User: One phenylalanine stands out at this site. It sits on a strand of the target, an antibiotic biosynthesis monooxygenase from an unclassified *Herbaspirillum*, near helices that offer isoleucine, methionine, threonine and valine. The binder is a nanobody.
Target sequence: MSSSSASSTSAVVFRVDKFVVPAASLDAFITRLRYVHAILVDLPGSVQRHILSQIGGDGEFNVVTFLEWADIDAMTAAVTHVQKRFAEDGFDPKKMVADLGIRADQGFYQKA
Starting nanobody sequence: EVQLVESGGGLVQAGGSLRLSCVASGIITNKSFLAWYRQPPGNERDWVATILGGHEVYADSVKGRFTVSRDNAKNTLYLQMNSLEPEDTATYYCWDVQRNIWGQGTLVTVSS

Predicted structure:
């Protein structure tokens, strides 16, 4: 959006979700994440997308998704778009997370 | 699970004002990702406004007339609507974007 909100200058924003995924659930979860990221790639304001697997360190999160959006408008619209697509598909992401034993930590960030 | 309840809708003359409230059963903070949407009669839900961190962003159709805000002590999201037009007639919903929880809606009717 070239017009930014009255309260702030338009700036990139990030959604970083961190997950504790049981080993038995990894393939199913990553497959779903790839599907979601394929939906996101062509959405207005989508800048970067990464699905990250832990390869070292003592941190508890073994899967991380990293999404960069051009601004908050783009990020909000993307959530709406994905939720509509999930509803059309009969997919319930909260149920999947619960069924697979996944714990999630959702976060929204701006550059410091 | 967080529940959201909208209130403050009603019948108002064009040019008038209303303040909508959305009370959450859970805690609202500066980190909450919250939005207002509206569904005009016979139409899809349209984005109205988003509040996240120190950012407040608005759809072009409501800029300068509507203000989104929150009162964290009361776990309440507000939408102040000024200079109402008949085209603003809709059911207004609040949405906890992070948790994907929608309120039940409150009807706003703007008469000419």
């Amino acid at each position: 959006m070239s017009s930014s909100s009255a309260s702030s200058t338009s700036a990139v924003v990030f959604r970083v979700d961190k997950f504790v995924v049981p080993a038995a659930s990894l393939d199913a979860f990553i497959t779903r994440l790839r599907y979601v990221h394929a939906i996101l790639v062509d959405l207005p304001g989508s800048v970067q997308r990464h699905i990250l697997s832990q390869i070292g360190g003592d941190g508890e999160f073994n899967v991380v998704t990293f999404l960069e959006w051009a601004d908050i408008d783009a990020m909000t619209a993307a959530v709406t778009h994905v939720q509509k697509r999930f509803a059309e598909d009969g997919f319930d992401p909260k149920k999947m997370v619960a069924d697979l034993g996944i714990r999630a930590d959702q976060g929204f960030y701006q550059k410091a | 699970e967080v529940q959201l309840v909208e209130s403050g809708g009603g019948l108002v003359q064009a040019g008038g004002s209303l303040r909508l409230s959305c009370v959450a059963s859970g805690i609202i903070t500066n980190k909450s990702f919250l939005a207002w949407y509206r569904q005009p009669p016979g139409n899809e839900r349209d984005w109205v406004a988003t509040i996240l961190g120190g950012h407040e962003v608005y759809a072009d159709s409501v800029k300068g007339r509507f203000t989104v805000s929150r009162d964290n002590a009361k776990n309440t999201l507000y939408l102040q609507m000024n200079s109402l037009e008949p085209e603003d007639t809709a059911t207004y919903y609040c949405w906890d974007v992070q948790r994907n929880i929608w309120g039940q809606g409150t009807l706003v009717t703007v008469s000419s």
That phenylalanine is Phe108. What meets it?

Model: The nanobody's Phe33 (CDR1), Leu52 (CDR2) and Gln98 (CDR3) all do. Around them, Thr50, His55 and Val57 of CDR2 reach the target's Ile72, Asp73, Thr76 and Gln110, while Trp95, Val97 and Asn100 of CDR3 lie along its Val79, Thr80 and Gln83. Both chains are numbered sequentially. Everything here, structures and outcomes alike, is a model's prediction that no experiment has checked.

User: Start with Phe33, which rests against the target's Met75, Thr76 and Phe108. Assess whether the Phe33Leu variant is likely to gain or lose affinity for the target.

Model: Likely to lose affinity, by a plain margin, so the parent sequence stands. The predicted pose shifts, and Leu33 keeps only Phe108 of the three target residues. Leucine is smaller and has no aromatic ring, which may be why it covers less.

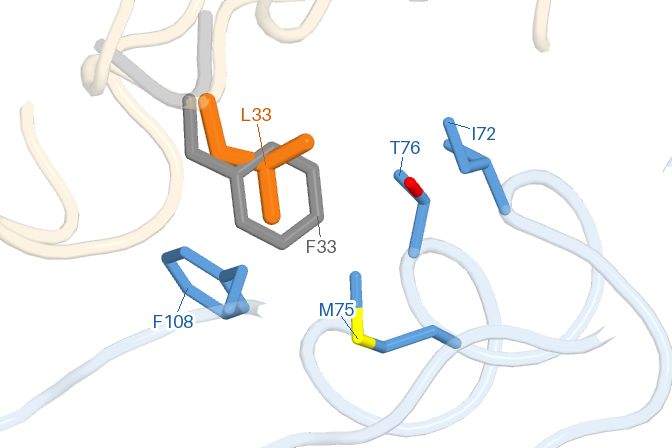
Phe33Leu, with the old side chain in gray, the new one in orange and the target's Ile72, Met75, Thr76 and Phe108 in blue. Dashes in these pictures mark polar contacts in a single prediction; the description keeps to bonds found in a majority of the models.

User: Leu52 in CDR2 touches the target's Ile72 and Phe108. What's Leu52Pro likely to do to binding?

Model: Likely diminish it, and by a large amount; Leu52 stays. The model can't place this variant reliably, so there are no new contacts to read. Proline's rigid ring restricts the backbone, which may disturb the loop.

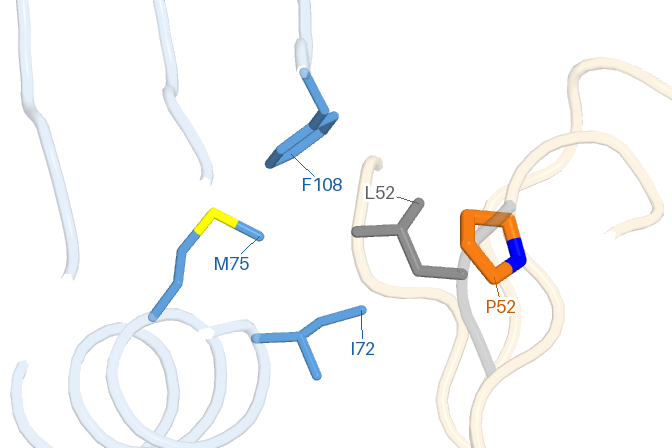
Leu52Pro beside the target's Ile72, Met75 and Phe108.

User: Next to it, Thr50 contacts the target's Ile72 and hydrogen-bonds to Thr76. Classify the effect of Thr50Asn on binding to the target as increased, decreased, or unchanged.

Model: Decreased, according to the prediction, and the parent sequence is kept. The pose shifts; Asn50 still touches Thr76 but loses both the hydrogen bond and Ile72. Asparagine is more polar than threonine, so it is probably a poorer partner for the target's isoleucine.

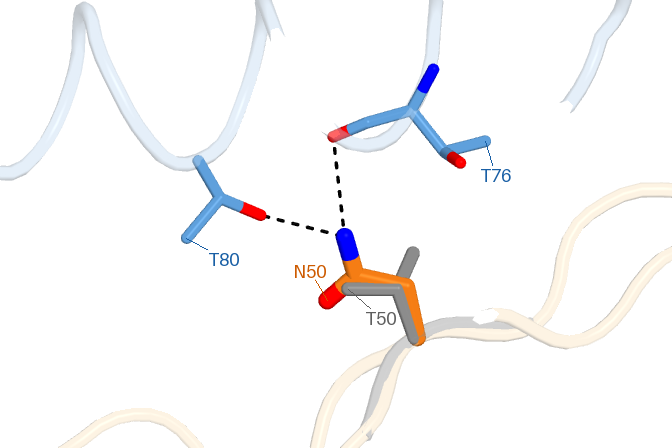
Thr50Asn near the target's Thr76 and Thr80, with the old binder laid onto the new pose.

User: Val57, also in CDR2, lies against the target's Asp73. Is binding lost with Val57Ile?

Model: No, it's predicted to be preserved, at about the same level. Ile57 keeps Asp73 and adds the target's Ile72, but that small greasy contact seems to bring no clear benefit. Valine is retained in the parent sequence.

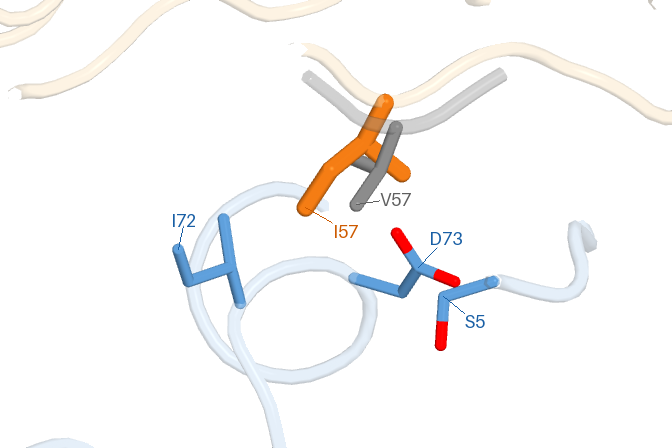
Val57Ile beside the target's Ser5, Ile72 and Asp73.

User: Now a triple substitution, Thr50Ser + His55Leu + Ile101Asn. Thr50 has the contacts already described, His55 touches the target's Ile72 and hydrogen-bonds to Gln110, and Ile101 in CDR3 only grazes Lys94. With this variant, does the binder become less sticky toward the target?

Model: Yes, less sticky, the model predicts, and none of the three is carried forward. Ser50 keeps the hydrogen bond to Thr76 but loses Ile72. Leu55 keeps Ile72 but, having no polar group in its side chain, loses the bond to Gln110. Asn101 gains a hydrogen bond to Lys94. The pose also shifts, and the drop can't be assigned to any one substitution.

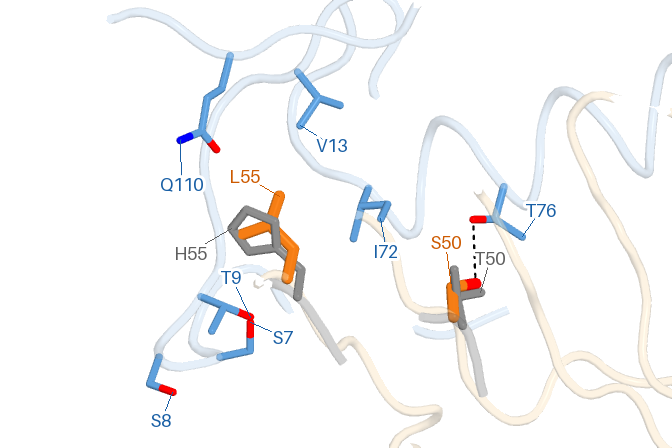
Thr50Ser and His55Leu near the target's Ser7, Ser8, Thr9, Val13, Ile72, Thr76 and Gln110.

User: Back to Phe33, against the target's Met75, Thr76 and Phe108. Would you keep the Phe33Tyr variant or drop it?

Model: Keep it; binding is predicted to improve, and Tyr33 enters the parent sequence. It holds all three contacts and adds hydrogen bonds to Thr76, to both its side chain and its backbone. The likely reason is that tyrosine keeps the aromatic ring and adds a polar hydroxyl. The pose shifts, and Leu52 loses its contact with Phe108.

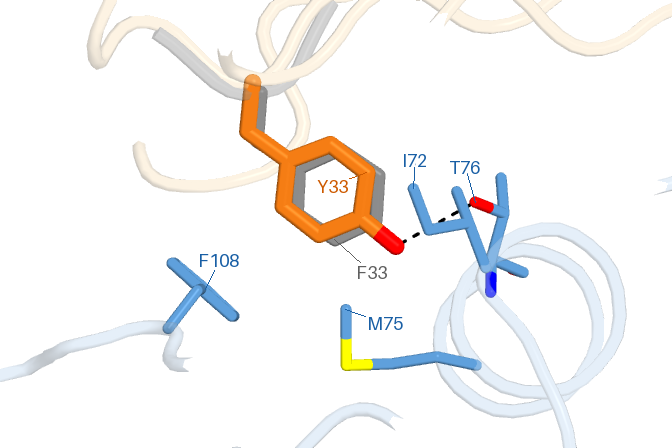
Phe33Tyr beside the target's Ile72, Met75, Thr76 and Phe108.

User: Tyr33 now has those contacts and hydrogen bonds. Assess whether the Tyr33Arg variant is likely to gain or lose affinity for the target.

Model: Likely to lose affinity, and heavily; Tyr33 stays. The model finds no pose it can trust, so the contacts explain nothing directly. A positive charge is probably ill suited to the greasy surface of the target's Met75 and Phe108.

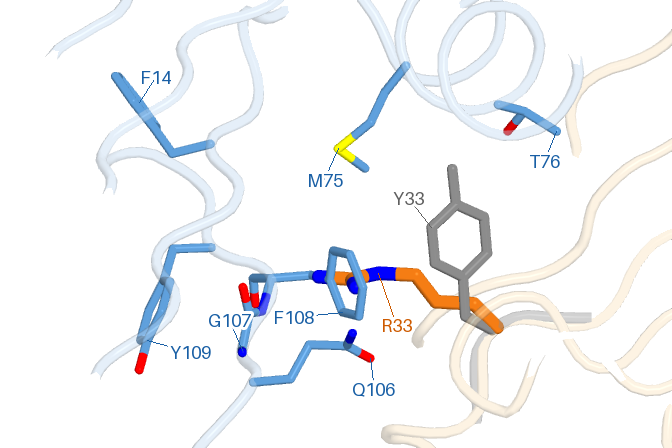
Tyr33Arg, laid onto the parent pose, near the target's Phe14, Met75, Thr76, Gln106, Gly107, Phe108 and Tyr109.

User: Leu52 now makes only light contact with the target's Ile72, Met75 and Phe108, while Tyr58 in CDR2 and Ile101 in CDR3 have no steady contact. What's Leu52Tyr + Tyr58Val + Ile101Leu likely to do to binding?

Model: Likely diminish it, with a large predicted loss, so all three are left out. No reliable pose emerges. Tyr52 is the change at the contact surface, and its bulk may be a problem, but the design doesn't separate it from the other two.

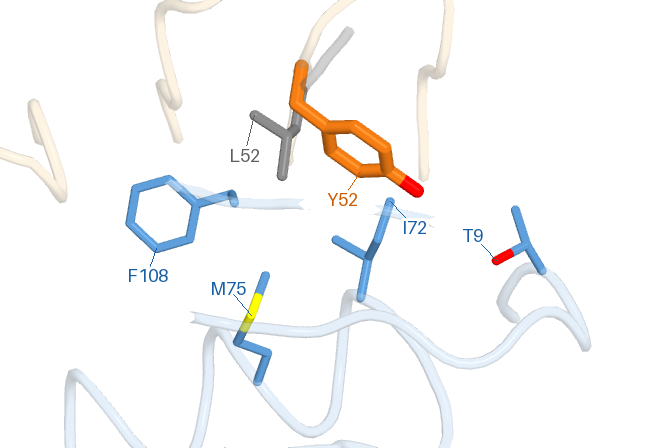
Leu52Tyr, laid onto the parent pose, near the target's Thr9, Ile72, Met75 and Phe108.

User: Thr50 still touches the target's Ile72 and hydrogen-bonds to Thr76. Classify the effect of Thr50Tyr on binding to the target as increased, decreased, or unchanged.

Model: Decreased, and the predicted drop is large; Thr50 remains. Tyr50 touches both Ile72 and Thr76 but without the hydrogen bond, while Leu52 regains Phe108. These contacts don't account for so large a loss. Tyrosine's much greater size may be part of it.

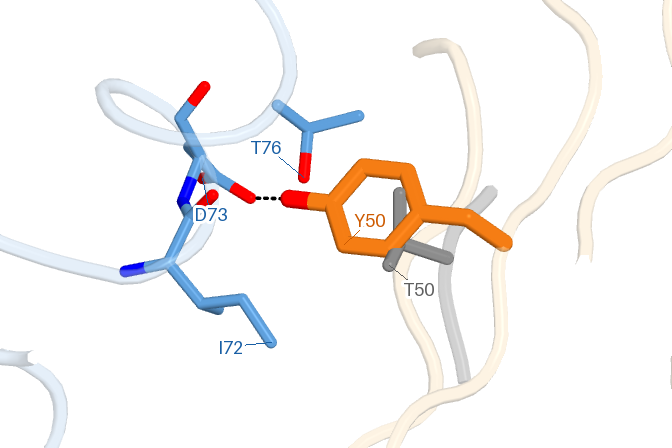
Thr50Tyr beside the target's Ile72, Asp73 and Thr76.

User: In CDR3, Val97 touches only the target's Val79. Is binding lost with Val97Phe?

Model: No, the prediction is that it's gained, and Phe97 joins the parent sequence. It reaches Arg15, Val79 and Phe108 on the target, probably because the larger aromatic side chain covers more surface. The pose shifts: Tyr33 gains Val79 but gives up Met75 and its hydrogen bonds to Thr76, and Trp47 now meets Thr80. Less favorably, the nanobody's Glu44 comes close to the target's Glu88, a like charge.

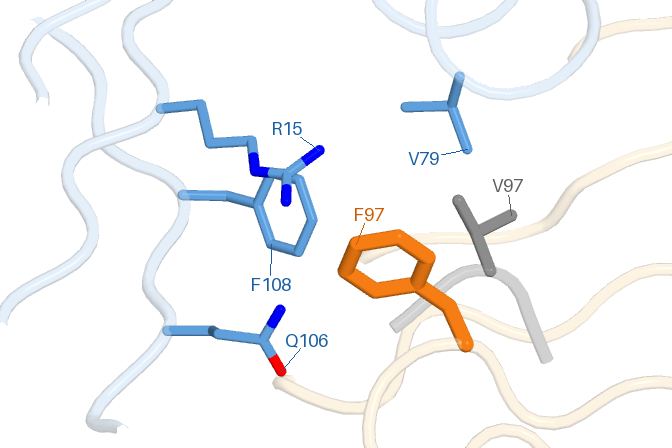
Val97Phe beside the target's Arg15, Val79, Gln106 and Phe108.

User: In this new pose Val57 touches the target's Ile72, Asp73 and Thr76. With the Val57Ile variant, does the binder become less sticky toward the target?

Model: No, about equally sticky by prediction, and valine again stays. Ile57 keeps Ile72 and Thr76 but not Asp73. Trp47 gains Thr76 as Tyr33 loses it. Valine and isoleucine are similar greasy side chains, which fits the small effect.

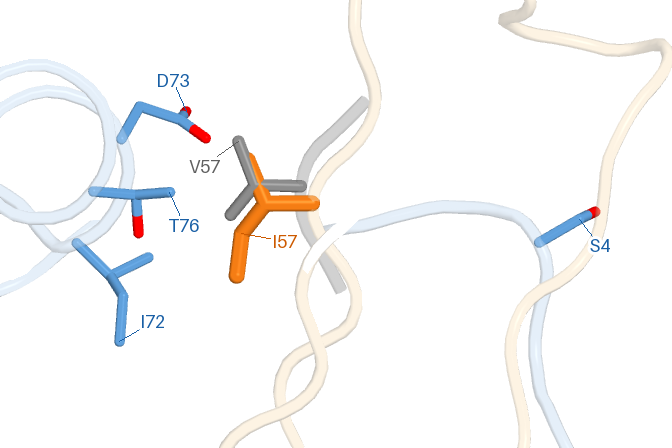
Val57Ile beside the target's Ser4, Ile72, Asp73 and Thr76.

User: Asn100 in CDR3 hydrogen-bonds to the target's Asp92 and touches Lys94. Would you keep the Asn100Trp variant or drop it?

Model: Either way; predicted binding hardly shifts, and the parent sequence keeps Asn100. Trp100 spreads over the target's Val79, Val82, Gln83, Phe86, Pro93 and Lys94, and Tyr33 recovers its hydrogen bonds to Thr76. So much added contact without a gain isn't explained by the contacts alone. Losing the polar link to Asp92 may offset some of it.

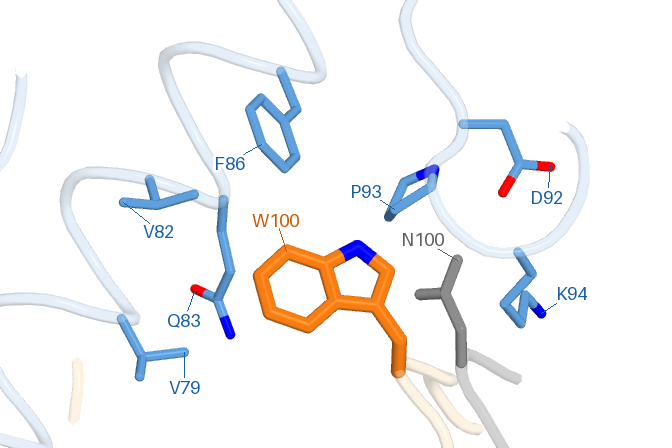
Asn100Trp near the target's Val79, Val82, Gln83, Phe86, Asp92, Pro93 and Lys94.

User: Take Tyr33Val + Leu52Phe + Phe97Ile. Tyr33 touches the target's Thr76, Val79 and Phe108, Leu52 touches Phe108, and Phe97 touches Arg15, Val79 and Phe108. Assess whether this variant is likely to gain or lose affinity for the target.

Model: Likely to lose affinity, by a wide margin, and the parent sequence is unchanged. The model gives no dependable pose. Two aromatic side chains facing Phe108 are replaced by smaller aliphatic ones, a plausible cause, though the three effects can't be separated.

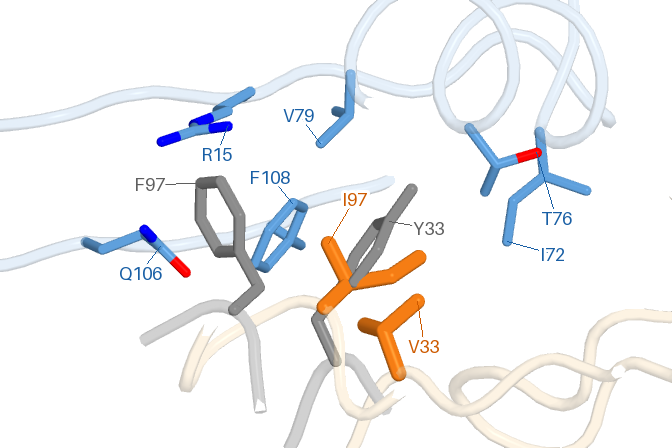
Tyr33Val and Phe97Ile near the target's Arg15, Ile72, Thr76, Val79, Gln106 and Phe108.

User: Another triple: Thr50Leu + Tyr58Met + Phe97Leu. Thr50 now touches the target's Thr76, Tyr58 has no steady contact, and Phe97 is as before. What's it likely to do to binding?

Model: Likely diminish it, again with a large predicted drop; nothing is carried forward. Leu50 touches Ile72 and Thr76, Met58 still has no steady contact, and Leu97 keeps only Val79, losing Arg15 and Phe108. The pose shifts, and Tyr33 regains Met75 and a hydrogen bond to Thr76. The smaller side chain at 97 may contribute, but it isn't isolated here.

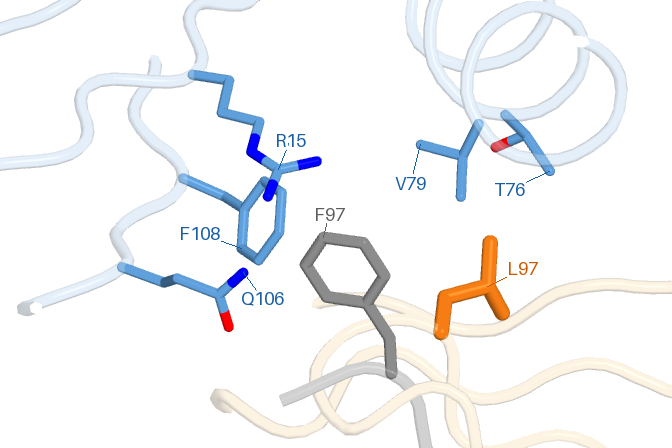
Phe97Leu beside the target's Arg15, Thr76, Val79, Gln106 and Phe108.

User: Tyr33 touches the target's Thr76, Val79 and Phe108, with no hydrogen bond in this pose. Classify the effect of Tyr33Phe on binding to the target as increased, decreased, or unchanged.

Model: Decreased, and strongly so in the prediction; tyrosine stays. Phe33 keeps Val79 and Phe108 but loses Thr76, as does Val57. Only the hydroxyl has been removed, so a polar group near Thr76 probably matters, although the contacts don't fully explain the size of the loss.

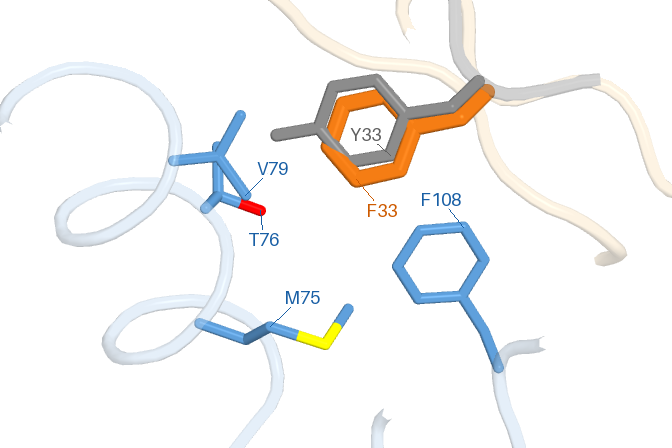
Tyr33Phe beside the target's Met75, Thr76, Val79 and Phe108.

User: Consider Tyr33Leu + Leu52Lys + Glu56Asp. Tyr33 has the contacts just given, Leu52 touches the target's Phe108, and Glu56 in CDR2 has no steady contact. Is binding lost with this variant?

Model: Yes, binding is predicted to decline sharply, and the parent sequence holds. No trustworthy pose results. Losing the ring at 33 and placing a charge at 52, opposite a phenylalanine, are both plausible causes, but neither is isolated.

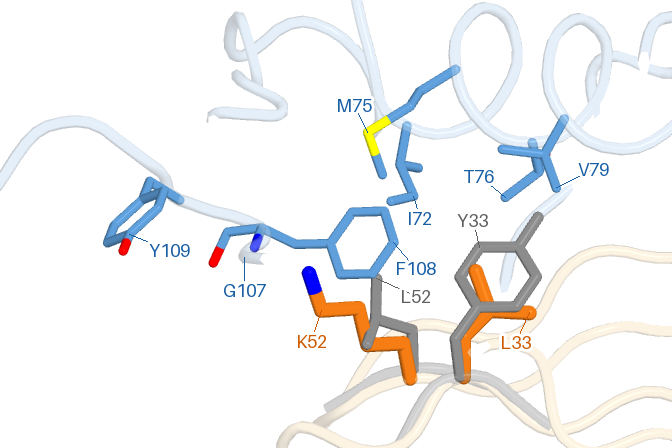
Tyr33Leu and Leu52Lys, laid onto the parent pose, near the target's Ile72, Met75, Thr76, Val79, Gly107, Phe108 and Tyr109.

User: Last, Leu52Ile + Gln98Asn + Asn100Trp. Leu52 touches the target's Phe108, Gln98 lightly brushes Gln106 and Phe108, and Asn100 hydrogen-bonds to Asp92 and touches Lys94. Does the binder become less sticky toward the target?

Model: No, it's predicted to become stickier, and all three enter the parent sequence. Ile52 keeps Phe108, Asn98 brushes only Gln106, and Trp100 covers Gln83, Phe86, Pro93 and Lys94. Val57 loses Thr76. Asn100Trp made little difference alone, so the gain may come from the other two or from the combination; the contacts don't settle which.

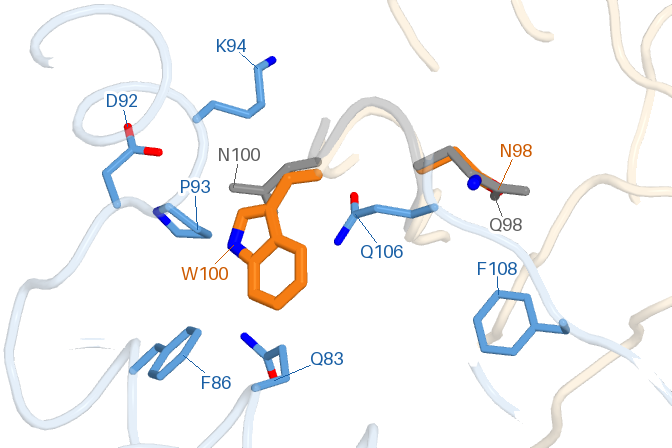
Gln98Asn and Asn100Trp near the target's Gln83, Phe86, Asp92, Pro93, Lys94, Gln106 and Phe108.

User: Which design ends up best overall?

Model: This last one, carrying Phe33Tyr, Leu52Ile, Val97Phe, Gln98Asn and Asn100Trp. It is predicted to bind far better than the starting nanobody.
Final nanobody sequence: EVQLVESGGGLVQAGGSLRLSCVASGIITNKSYLAWYRQPPGNERDWVATIIGGHEVYADSVKGRFTVSRDNAKNTLYLQMNSLEPEDTATYYCWDFNRWIWGQGTLVTVSS

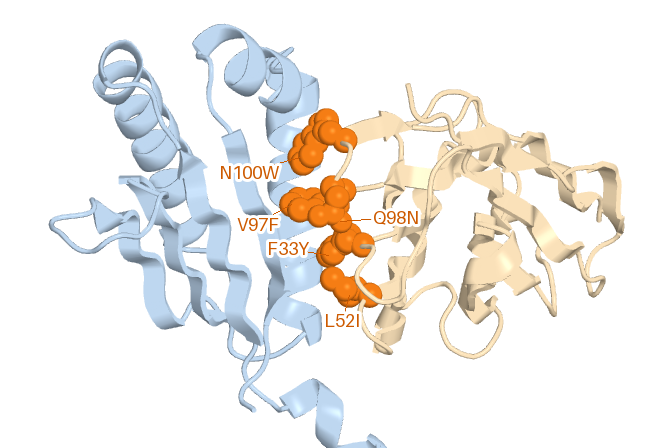
The whole final complex, target in pale blue and nanobody in pale orange, with the side chains that differ from the start as orange spheres.

User: So what does this target want from a binder?

Model: The predictions favor aromatic side chains around the target's Phe108 and Val79. At nanobody position 33 they favor tyrosine, a ring with a hydroxyl near Thr76: phenylalanine, leucine and arginine each fare worse alone, and valine appears only in a losing combination. At 97 they favor phenylalanine over valine; isoleucine and leucine fail there only alongside other changes, so their own effects remain unclear.

CDR2 calls for restraint. Threonine suits position 50, where asparagine and tyrosine each lower predicted binding, and serine and leucine appear only in losing combinations. Position 52 suits a modest aliphatic side chain, leucine or isoleucine. Proline is best avoided there, and tyrosine, phenylalanine and lysine are doubtful, having been seen only in combinations. Position 57 accepts valine or isoleucine equally.

At 100, tryptophan covers the target's Phe86, Pro93 and Lys94, but its value seems to depend on its partners, and asparagine at 98 is untested alone. Trp95, against the target's Val79 and Gln83, was never varied, so its importance is only suggested by its contacts. The same goes for Glu44, which pairs with the target's Lys84 but sits near the like-charged Glu88.